Nanobody variants against a bacterial antitoxin

The target is a bacterial antitoxin: MLAVNYSTIRENLKTYCDKVTDESETVIVTRKGEKNVVLISLEEWNALQKAARNAEYLAMLDRSIEQLSSGNGQSHELIEVNDE

The starting nanobody, numbered sequentially like the target: QVQLQESGGGLVQAGSSLRLACAATGSTSSITAMGWYRQAPGKQRGMVAIIVKSGLTLYADSVKGRFTISRDNAKNTVYLQMNSLKPEDTATYYCHADVVTSRGGGVDYNDYWGQGTQVTVSS

Backbone model:
């Protein structure tokens, strides 16, 4: 993980994008007022989001099972982030 | 294609620790993320922890602060250190790999799973 200030990123954007996609690097772009951003590859972002959606769905299911004793159960459809 | 082999499961007392390992073989350069999922009887398979190529990690809320995922890139192996185990951690633990491959004008996403290793935590 690299922390790089905004001015350096602006001057070398291709280089840091290539590090992210080709060298599997995570880059933190530091900015005034701690308004920082993260550069990560789209492929890694999608893997993280898929895993996060699975965890959120199961937490929701656990809450719904607890609510079944009240007679208020409904199915919640799983959201898949890859393929059909 | 990727093949995954888990090890390190067993029967332990509550409060104990276990370390799971998952070795990846085959076309491992296309792996974008590896991690652990678990499934208890009557429940769906759920994410426990993942680690992506860049080293970023994600944990299920139920295991944060107790479990640590790590990777040895030289061995293409991920580990799950499980501390302060509870009976509710009892499950079959599956290694998982996300694989992304380029072809033609598109990108293919594939999932690979290990055979699973049983972790049983008695109270």
């Amino acid at each position: 993980m690299l922390a790089v200030n905004y001015s350096t990123i602006r001057e070398n954007l291709k280089t840091y994008c290539d590090k992210v996609t080709d060298e599997s690097e995570t880059v933190i772009v530091t900015r005034k007022g701690e308004k920082n951003v993260v550069l990560i590859s789209l492929e890694e972002w999608n893997a993280l989001q898929k895993a996060a959606r699975n965890a959120e769905y199961l937490a929701m299911l656990d809450r719904s099972i607890e609510q079944l004793s009240s007679g208020n159960g409904q199915s919640h459809e799983l959201i898949e982030v890859n393929d059909e | 294609q990727v093949q995954l082999q888990e090890s390190g499961g067993g029967l332990v007392q509550a409060g104990s620790s276990l370390r799971l390992a998952c070795a990846a073989t085959g076309s491992t350069s296309s792996i974008t993320a590896m991690g652990w999922y678990r499934q208890a009887p009557g429940k769906q398979r759920g994410m426990v922890a993942i680690i992506v190529k860049s080293g970023l990690t994600l944990y299920a809320d139920s295991v944060k602060g107790r479990f640590t995922i790590s990777r040895d890139n030289a061995k293409n192996t991920v580990y799950l250190q499980m501390n302060s185990l509870k009976p509710e951690d009892t499950a079959t633990y599956y290694c998982h790999a996300d694989v992304v491959t380029s072809r033609g004008g598109g990108v293919d996403y594939n999932d690979y799973w290990g055979q699973g290793t049983q972790v049983t935590v008695s109270s």

All structures and binding effects described here are computed, not measured.

The first variant changes the binder's leucine 58 to phenylalanine and tyrosine 109 to phenylalanine, and the predicted effect is strongly negative. In the starting design, Leu58 in CDR2 rests against target Ala51 and Ala52, while Tyr109 in CDR3 only grazes target Asn46. The variant has no reliable placement, so the swaps cannot be judged separately.

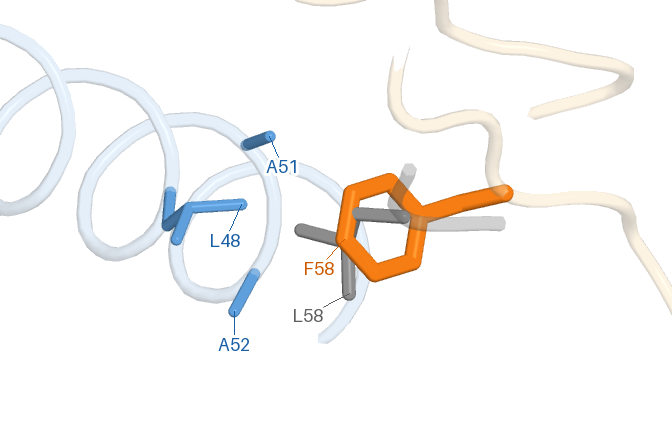
Leucine 58 to phenylalanine near target Leu48, Ala51 and Ala52, with the old side chain gray, the new one orange and target residues blue. These views use one predicted model apiece and draw its polar contacts as dashes; the description keeps to bonds found in a majority of the models.

Threonine 32 to valine with glycine 106 to aspartate has a positive predicted effect. Thr32 in CDR1 lies against target Glu43, and valine lightly touches Glu43, Glu44 and Ala47. Position 106 in CDR3 has no lasting contact either way. These small changes do not explain the gain, but both swaps enter the running best.

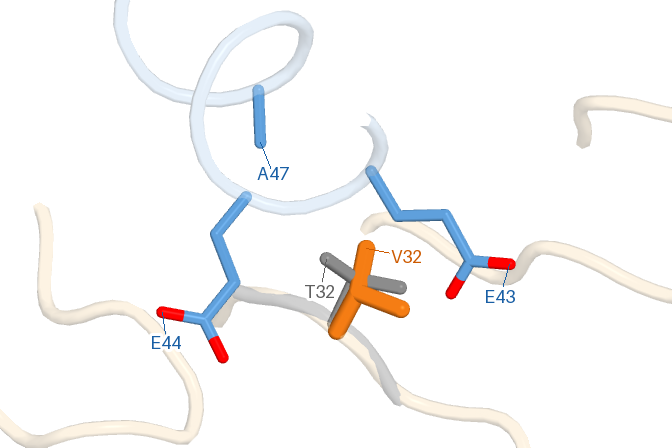
Threonine 32 to valine beside target Glu43, Glu44 and Ala47.

Next come valine 32 to threonine, leucine 58 to alanine, valine 99 to serine and aspartate 108 to glutamate. The predicted effect is large and negative, with no dependable pose. The binder's positions 99 and 108 have no steady contacts to lose, so shortening Leu58 over target Ala51 and Ala52 is a plausible cause, though not an isolated one.

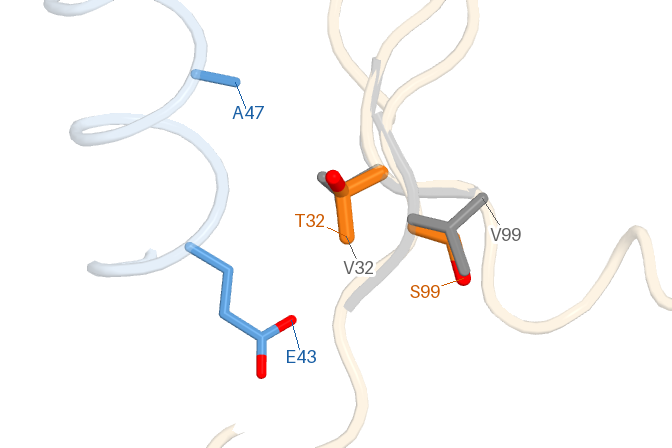
Valine 32 to threonine and valine 99 to serine, laid onto the earlier pose near target Glu43 and Ala47.

For valine 52 to tyrosine alone, the predicted effect is strongly negative. Val52 in CDR2 fits against Glu44 and Leu48, a turn apart on the target's helix. With tyrosine the binder finds no convincing position, which suggests too little room for a ring.

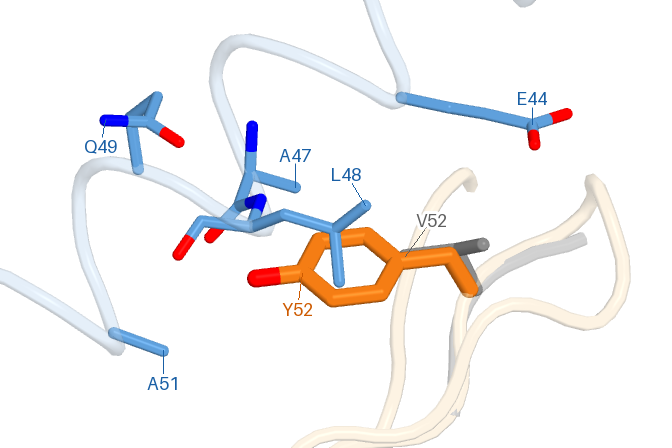
Valine 52 to tyrosine, laid onto the earlier pose near target Glu44, Ala47 and Leu48.

Pairing serine 54 to tyrosine with histidine 96 to tyrosine gives a large negative predicted effect. Ser54 in CDR2 hydrogen-bonds to target Thr26 and Glu44, and its backbone also bonds to Glu44, whereas His96 in CDR3 just brushes target Lys50. The variant's pose is unresolved. Tyrosine probably cannot place its hydroxyl where serine does, though either swap could be responsible.

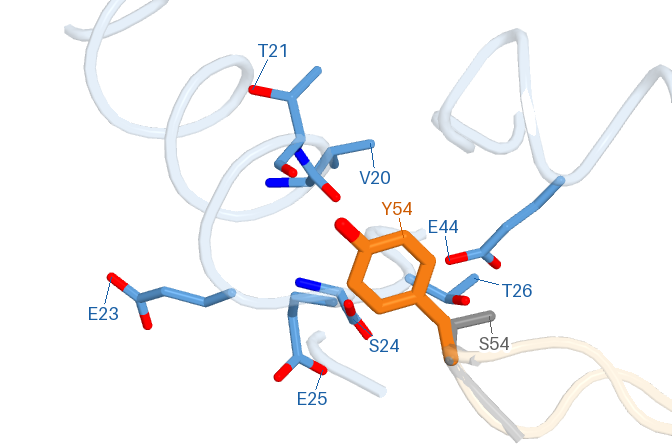
Serine 54 to tyrosine, laid onto the earlier pose near target Ser24, Glu25, Thr26 and Glu44.

Another variant combines isoleucine 50 to valine, serine 54 to tyrosine, leucine 58 to alanine and aspartate 98 to asparagine. Its predicted effect is strongly negative, and no trustworthy pose emerges. It trims the CDR2 side chains covering target Leu48, Ala51 and Ala52, replaces the hydrogen-bonding serine, and removes the charge with which Asp98 in CDR3 pairs with target Lys50. Any of these could matter.

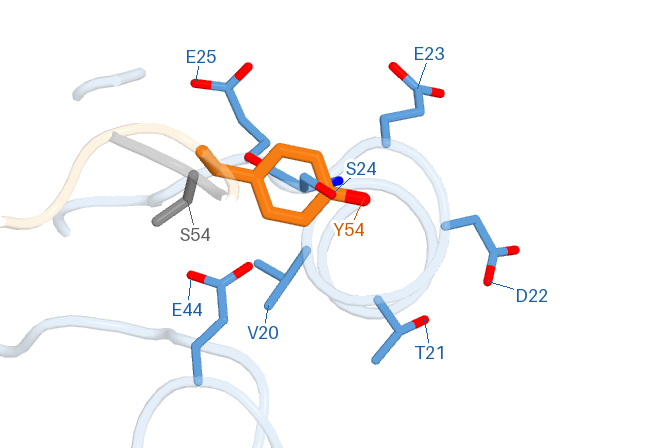
Serine 54 to tyrosine, laid onto the earlier pose near target Glu23, Ser24, Glu25 and Glu44.

With valine 32 to aspartate and serine 54 to arginine, the predicted effect is large and negative. The binder cannot be placed with confidence. Aspartate would bring a negative charge near target Glu43 and Glu44, and arginine may be too long for the serine's site by Thr26.

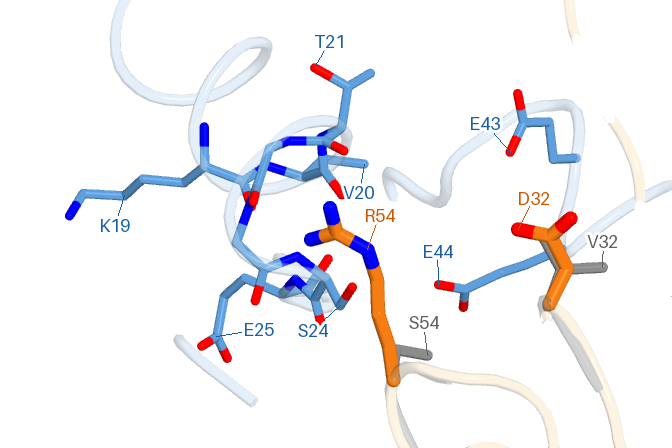
Serine 54 to arginine and valine 32 to aspartate, laid onto the earlier pose near target Ser24, Glu25, Glu43 and Glu44.

Alanine 33 to valine, by itself, has a strongly negative predicted effect. Ala33 in CDR1 makes only glancing contact with target Ala47, yet the valine version has no credible pose. A light contact need not mean spare room: the branched side chain may crowd the helix or disturb the binder's own loop.

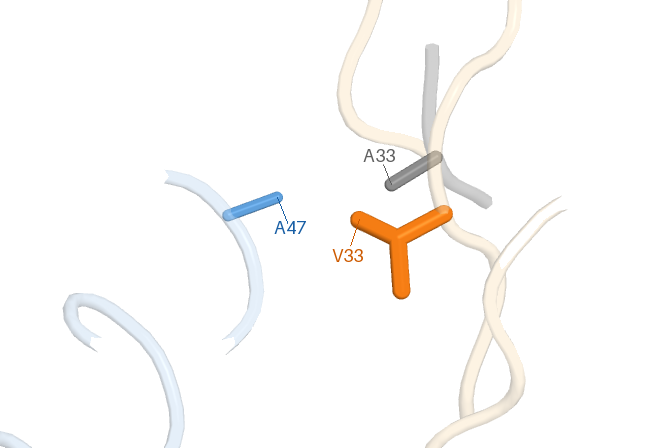
Alanine 33 to valine opposite target Ala47.

The predicted effect of valine 52 to threonine with serine 54 to glycine is neutral. Threonine, similar in shape to valine, keeps the contacts with target Glu44 and Leu48 and adds a hydrogen bond to Glu44. Glycine loses the serine hydroxyl but bonds to target Thr26 and Glu44 through its backbone, and binder Leu56 settles against Leu48. Gains and losses may cancel, and neither swap is kept.

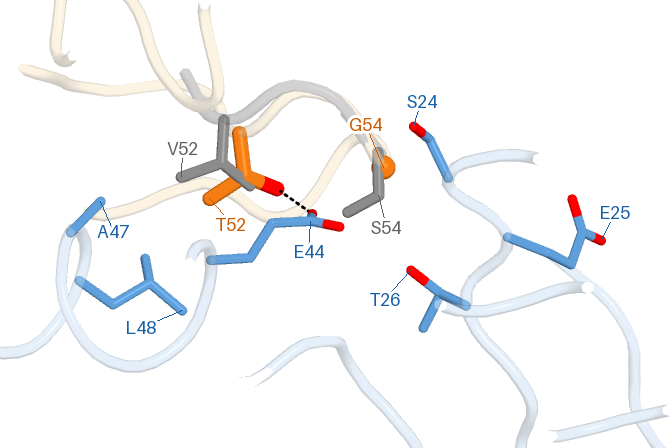
Serine 54 to glycine and valine 52 to threonine near target Thr26, Glu44 and Leu48.

Alanine 33 to valine returns alongside serine 54 to lysine, and the predicted effect is strongly negative. Lysine would disrupt the serine's bonds to target Thr26 and Glu44, but Val33 alone already leaves the pose undetermined, as it is here, so little is learned about lysine.

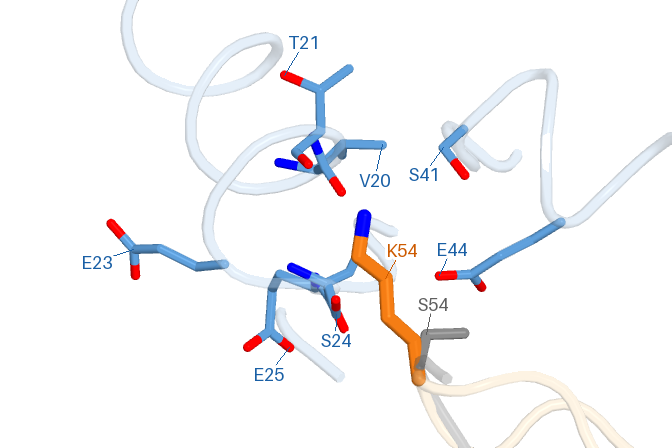
Serine 54 to lysine, laid onto the earlier pose near target Ser24, Glu25, Ser41 and Glu44.

The next variant carries isoleucine 50 to threonine, lysine 53 to arginine, valine 100 to proline and valine 107 to alanine. The predicted effect is positive, and all four join the running best. In CDR2, Thr50 keeps target Ala51 but gives up Leu48, and Arg53 lies against target Ser24 as lysine did. In CDR3, Pro100 retains target Glu43, and Ala107 newly meets target Asn46.

The pose also shifts, bringing binder Val32, Tyr37 and Asp98 against target Glu44, Asn54 and Lys50, respectively. Hydrogen bonds from the binder's Met47 backbone to Asn54 and from its Tyr109 to Asn46 are lost. The gain may come from this reseating, and no single swap can be credited.

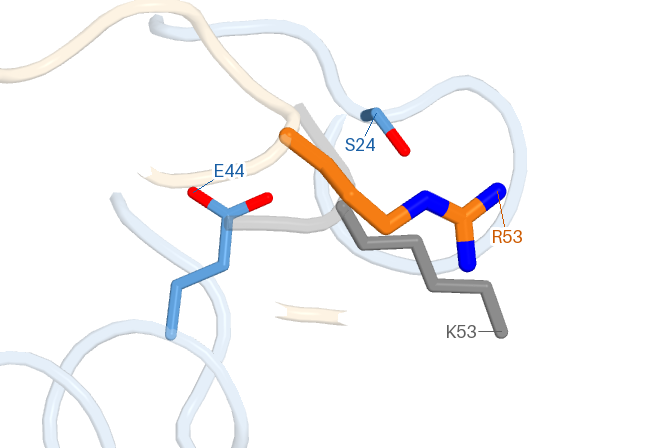
Lysine 53 to arginine near target Ser24 and Glu44.

Tyrosine 109 to phenylalanine, now alone, has a positive predicted effect and is carried forward. The binder's ring stays against target Asn46 and Ala47 but loses its hydrogen bond to the Glu43 backbone. Perhaps that bond does not repay the cost of taking a hydroxyl out of water. The result also casts suspicion on Phe58 in the first variant, although the background differs.

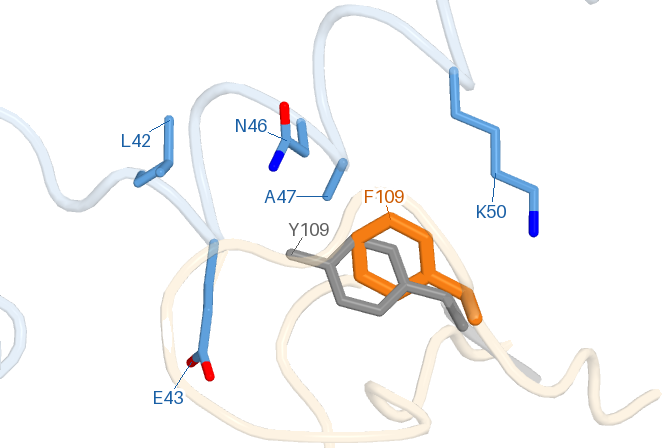
Tyrosine 109 to phenylalanine beside target Glu43, Asn46 and Ala47.

Changing valine 52 to histidine, serine 54 to asparagine, leucine 56 to valine and phenylalanine 109 to leucine has a large negative predicted effect. His52 trades target Glu44 for Ala47, and Asn54 of the binder touches Glu44 without the serine's hydrogen bonds. Val56 meets target Leu48, and Leu109 keeps the ring's partners. The pose moves: binder Arg53 and Ala107 gain bonds to target Ser24 and Asn46, but binder Met47, Val48 and Leu58 leave target Ala51, Glu56 and Ala52. Larger side chains at 52 and 54 may be levering the binder away.

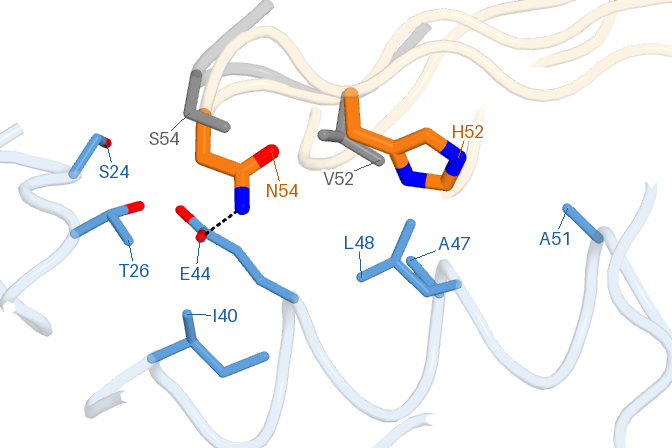
Serine 54 to asparagine and valine 52 to histidine near target Thr26, Glu44 and Leu48, with the old binder laid onto the new pose.

For leucine 58 to alanine, aspartate 98 to proline, serine 102 to tyrosine and phenylalanine 109 to tryptophan, the predicted effect is strongly negative. Ala58 loses target Ala51 and Ala52, and Pro98 touches target Lys50 but cannot form a salt bridge. Tyr102 leans on target Glu43 and Trp109 reaches Lys50. As the pose shifts, binder Leu56 gains target Ile40 and Leu48, while framework Arg38 loses its salt bridge to target Glu56. The added packing apparently cannot offset the losses.

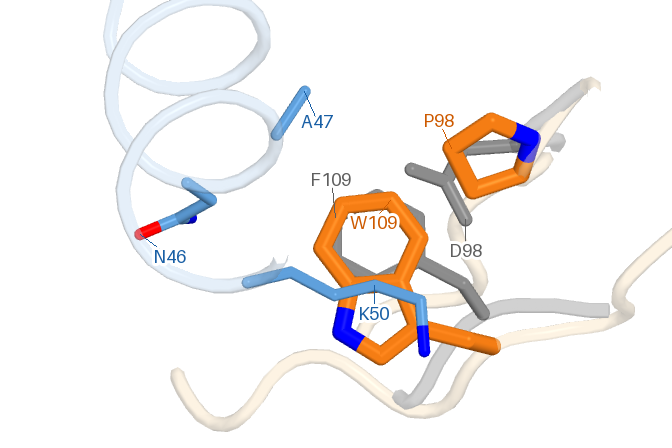
Phenylalanine 109 to tryptophan and aspartate 98 to proline near target Asn46, Ala47 and Lys50, with the old binder laid onto the new pose.

Serine 102 to threonine with alanine 107 to threonine is neutral in predicted effect, and the running best stands. Position 102 loses a faint contact with target Glu43, while 107 still skims target Asn46. Both CDR3 positions seem peripheral enough to accept modest changes.

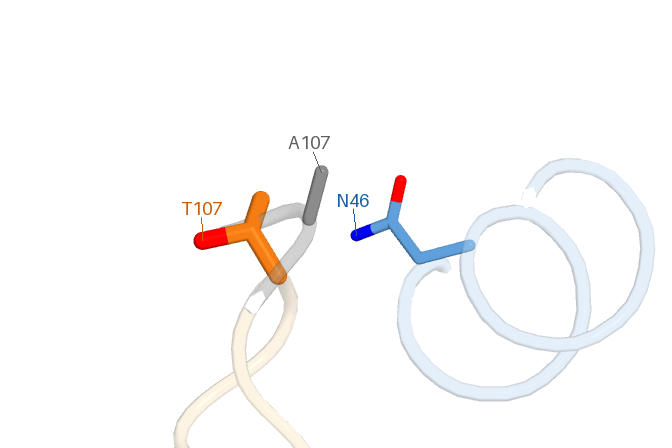
Alanine 107 to threonine beside target Asn46.

Serine 54 to arginine together with serine 102 to glycine yields a large negative predicted effect. Arginine forms a salt bridge with target Glu44, lies along Ile40 and bonds to the backbone of Glu25 and Leu39, but the bond to Thr26 is gone. Gly102 loses only the faint touch on target Glu43. The contacts do not explain the drop well; burying arginine may be costly, or glycine may loosen CDR3.

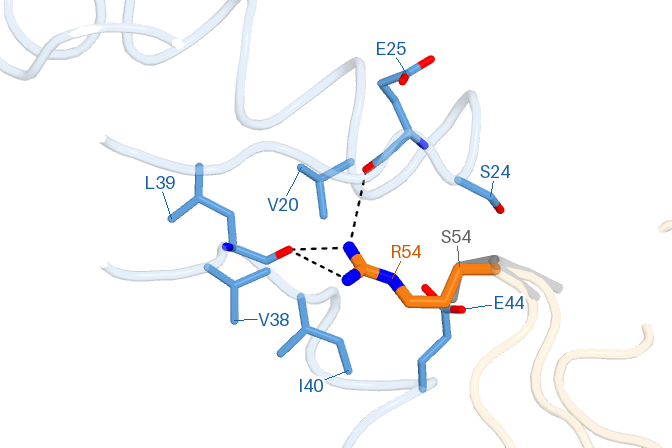
Serine 54 to arginine among target Glu25, Leu39, Ile40 and Glu44.

The predicted effect of valine 32 to asparagine is strongly negative. Valine sits against target Glu43 and Glu44, whereas asparagine keeps only Glu43 and bonds to its backbone. The pose shifts, and binder Val48, Asp98 and Pro100 lose packing with target Glu56, Lys50 and Glu43. Valine's compact, branched shape probably seats the binder better than the new bond does.

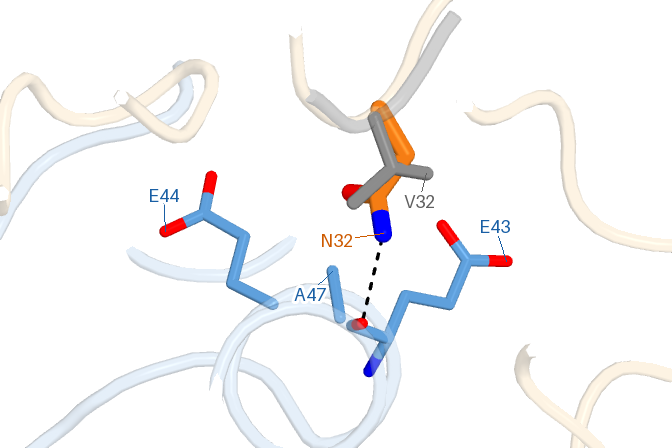
Valine 32 to asparagine near target Glu43, Glu44 and Ala47.

Threonine 50 to aspartate, arginine 53 to histidine, phenylalanine 109 to asparagine and aspartate 111 to glutamine together have a large negative predicted effect. No reliable pose remains. The swaps put a charge by target Ala51, shorten the side chain at target Ser24, remove the ring over target Asn46 and Ala47, and forfeit a salt bridge to target Lys50. Their shares cannot be separated.

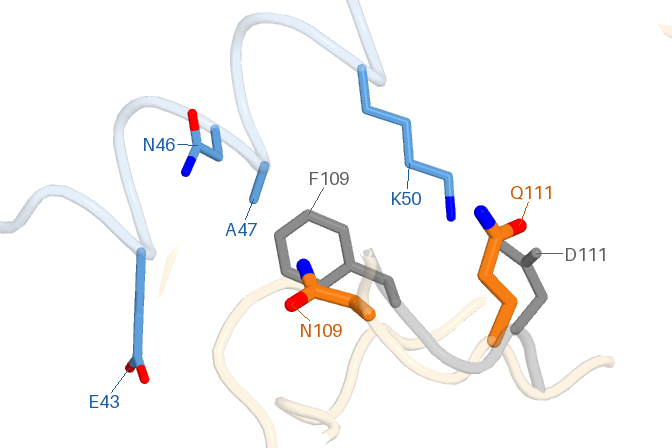
Phenylalanine 109 to asparagine and aspartate 111 to glutamine, laid onto the earlier pose near target Asn46, Ala47 and Lys50.

The best design overall carries Val32, Thr50, Arg53, Pro100, Asp106, Ala107 and Phe109. It is predicted to be far better than the start, with moderate confidence in its interface.

Its sequence is: QVQLQESGGGLVQAGSSLRLACAATGSTSSIVAMGWYRQAPGKQRGMVATIVRSGLTLYADSVKGRFTISRDNAKNTVYLQMNSLKPEDTATYYCHADVPTSRGGDADFNDYWGQGTQVTVSS

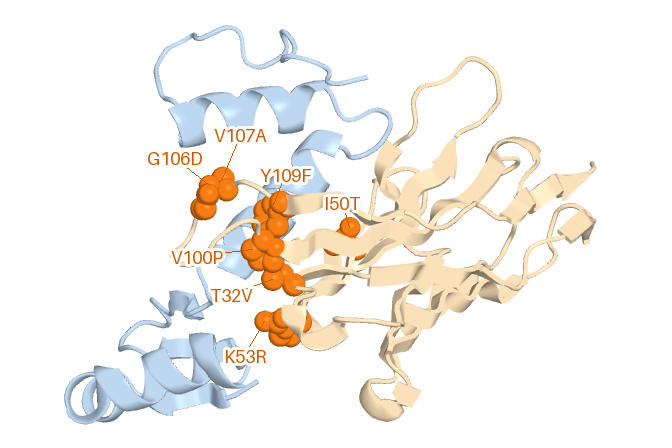
The final complex, with the target pale blue, the binder pale orange and the side chains that differ from the start as orange spheres.

The predictions favor a binder that fits closely along the target's helix from Glu43 to Asn54. That means valine at binder position 32 against Glu43 and Glu44, alanine at 33, and valine or possibly threonine at 52 against Glu44 and Leu48. Position 54 appears to need a small residue that bonds to target Thr26 and Glu44. Leucine at 58 covers target Ala51 and Ala52, and phenylalanine at 109 is preferred to tyrosine over Asn46 and Ala47. Binder Asp98 and Asp111 pair with target Lys50, while framework Arg38, Met47, Val48 and Ser62 engage target Glu56 and its neighbors.

The predictions argue most directly against asparagine at binder position 32, valine at 33 and tyrosine at 52. Enlarging Ser54, replacing Leu58 and removing either charge facing target Lys50 also look unfavorable, though these were only tried alongside other swaps. Against this target, an extra hydrogen bond or salt bridge appears to count for less than a side chain of the right size and shape.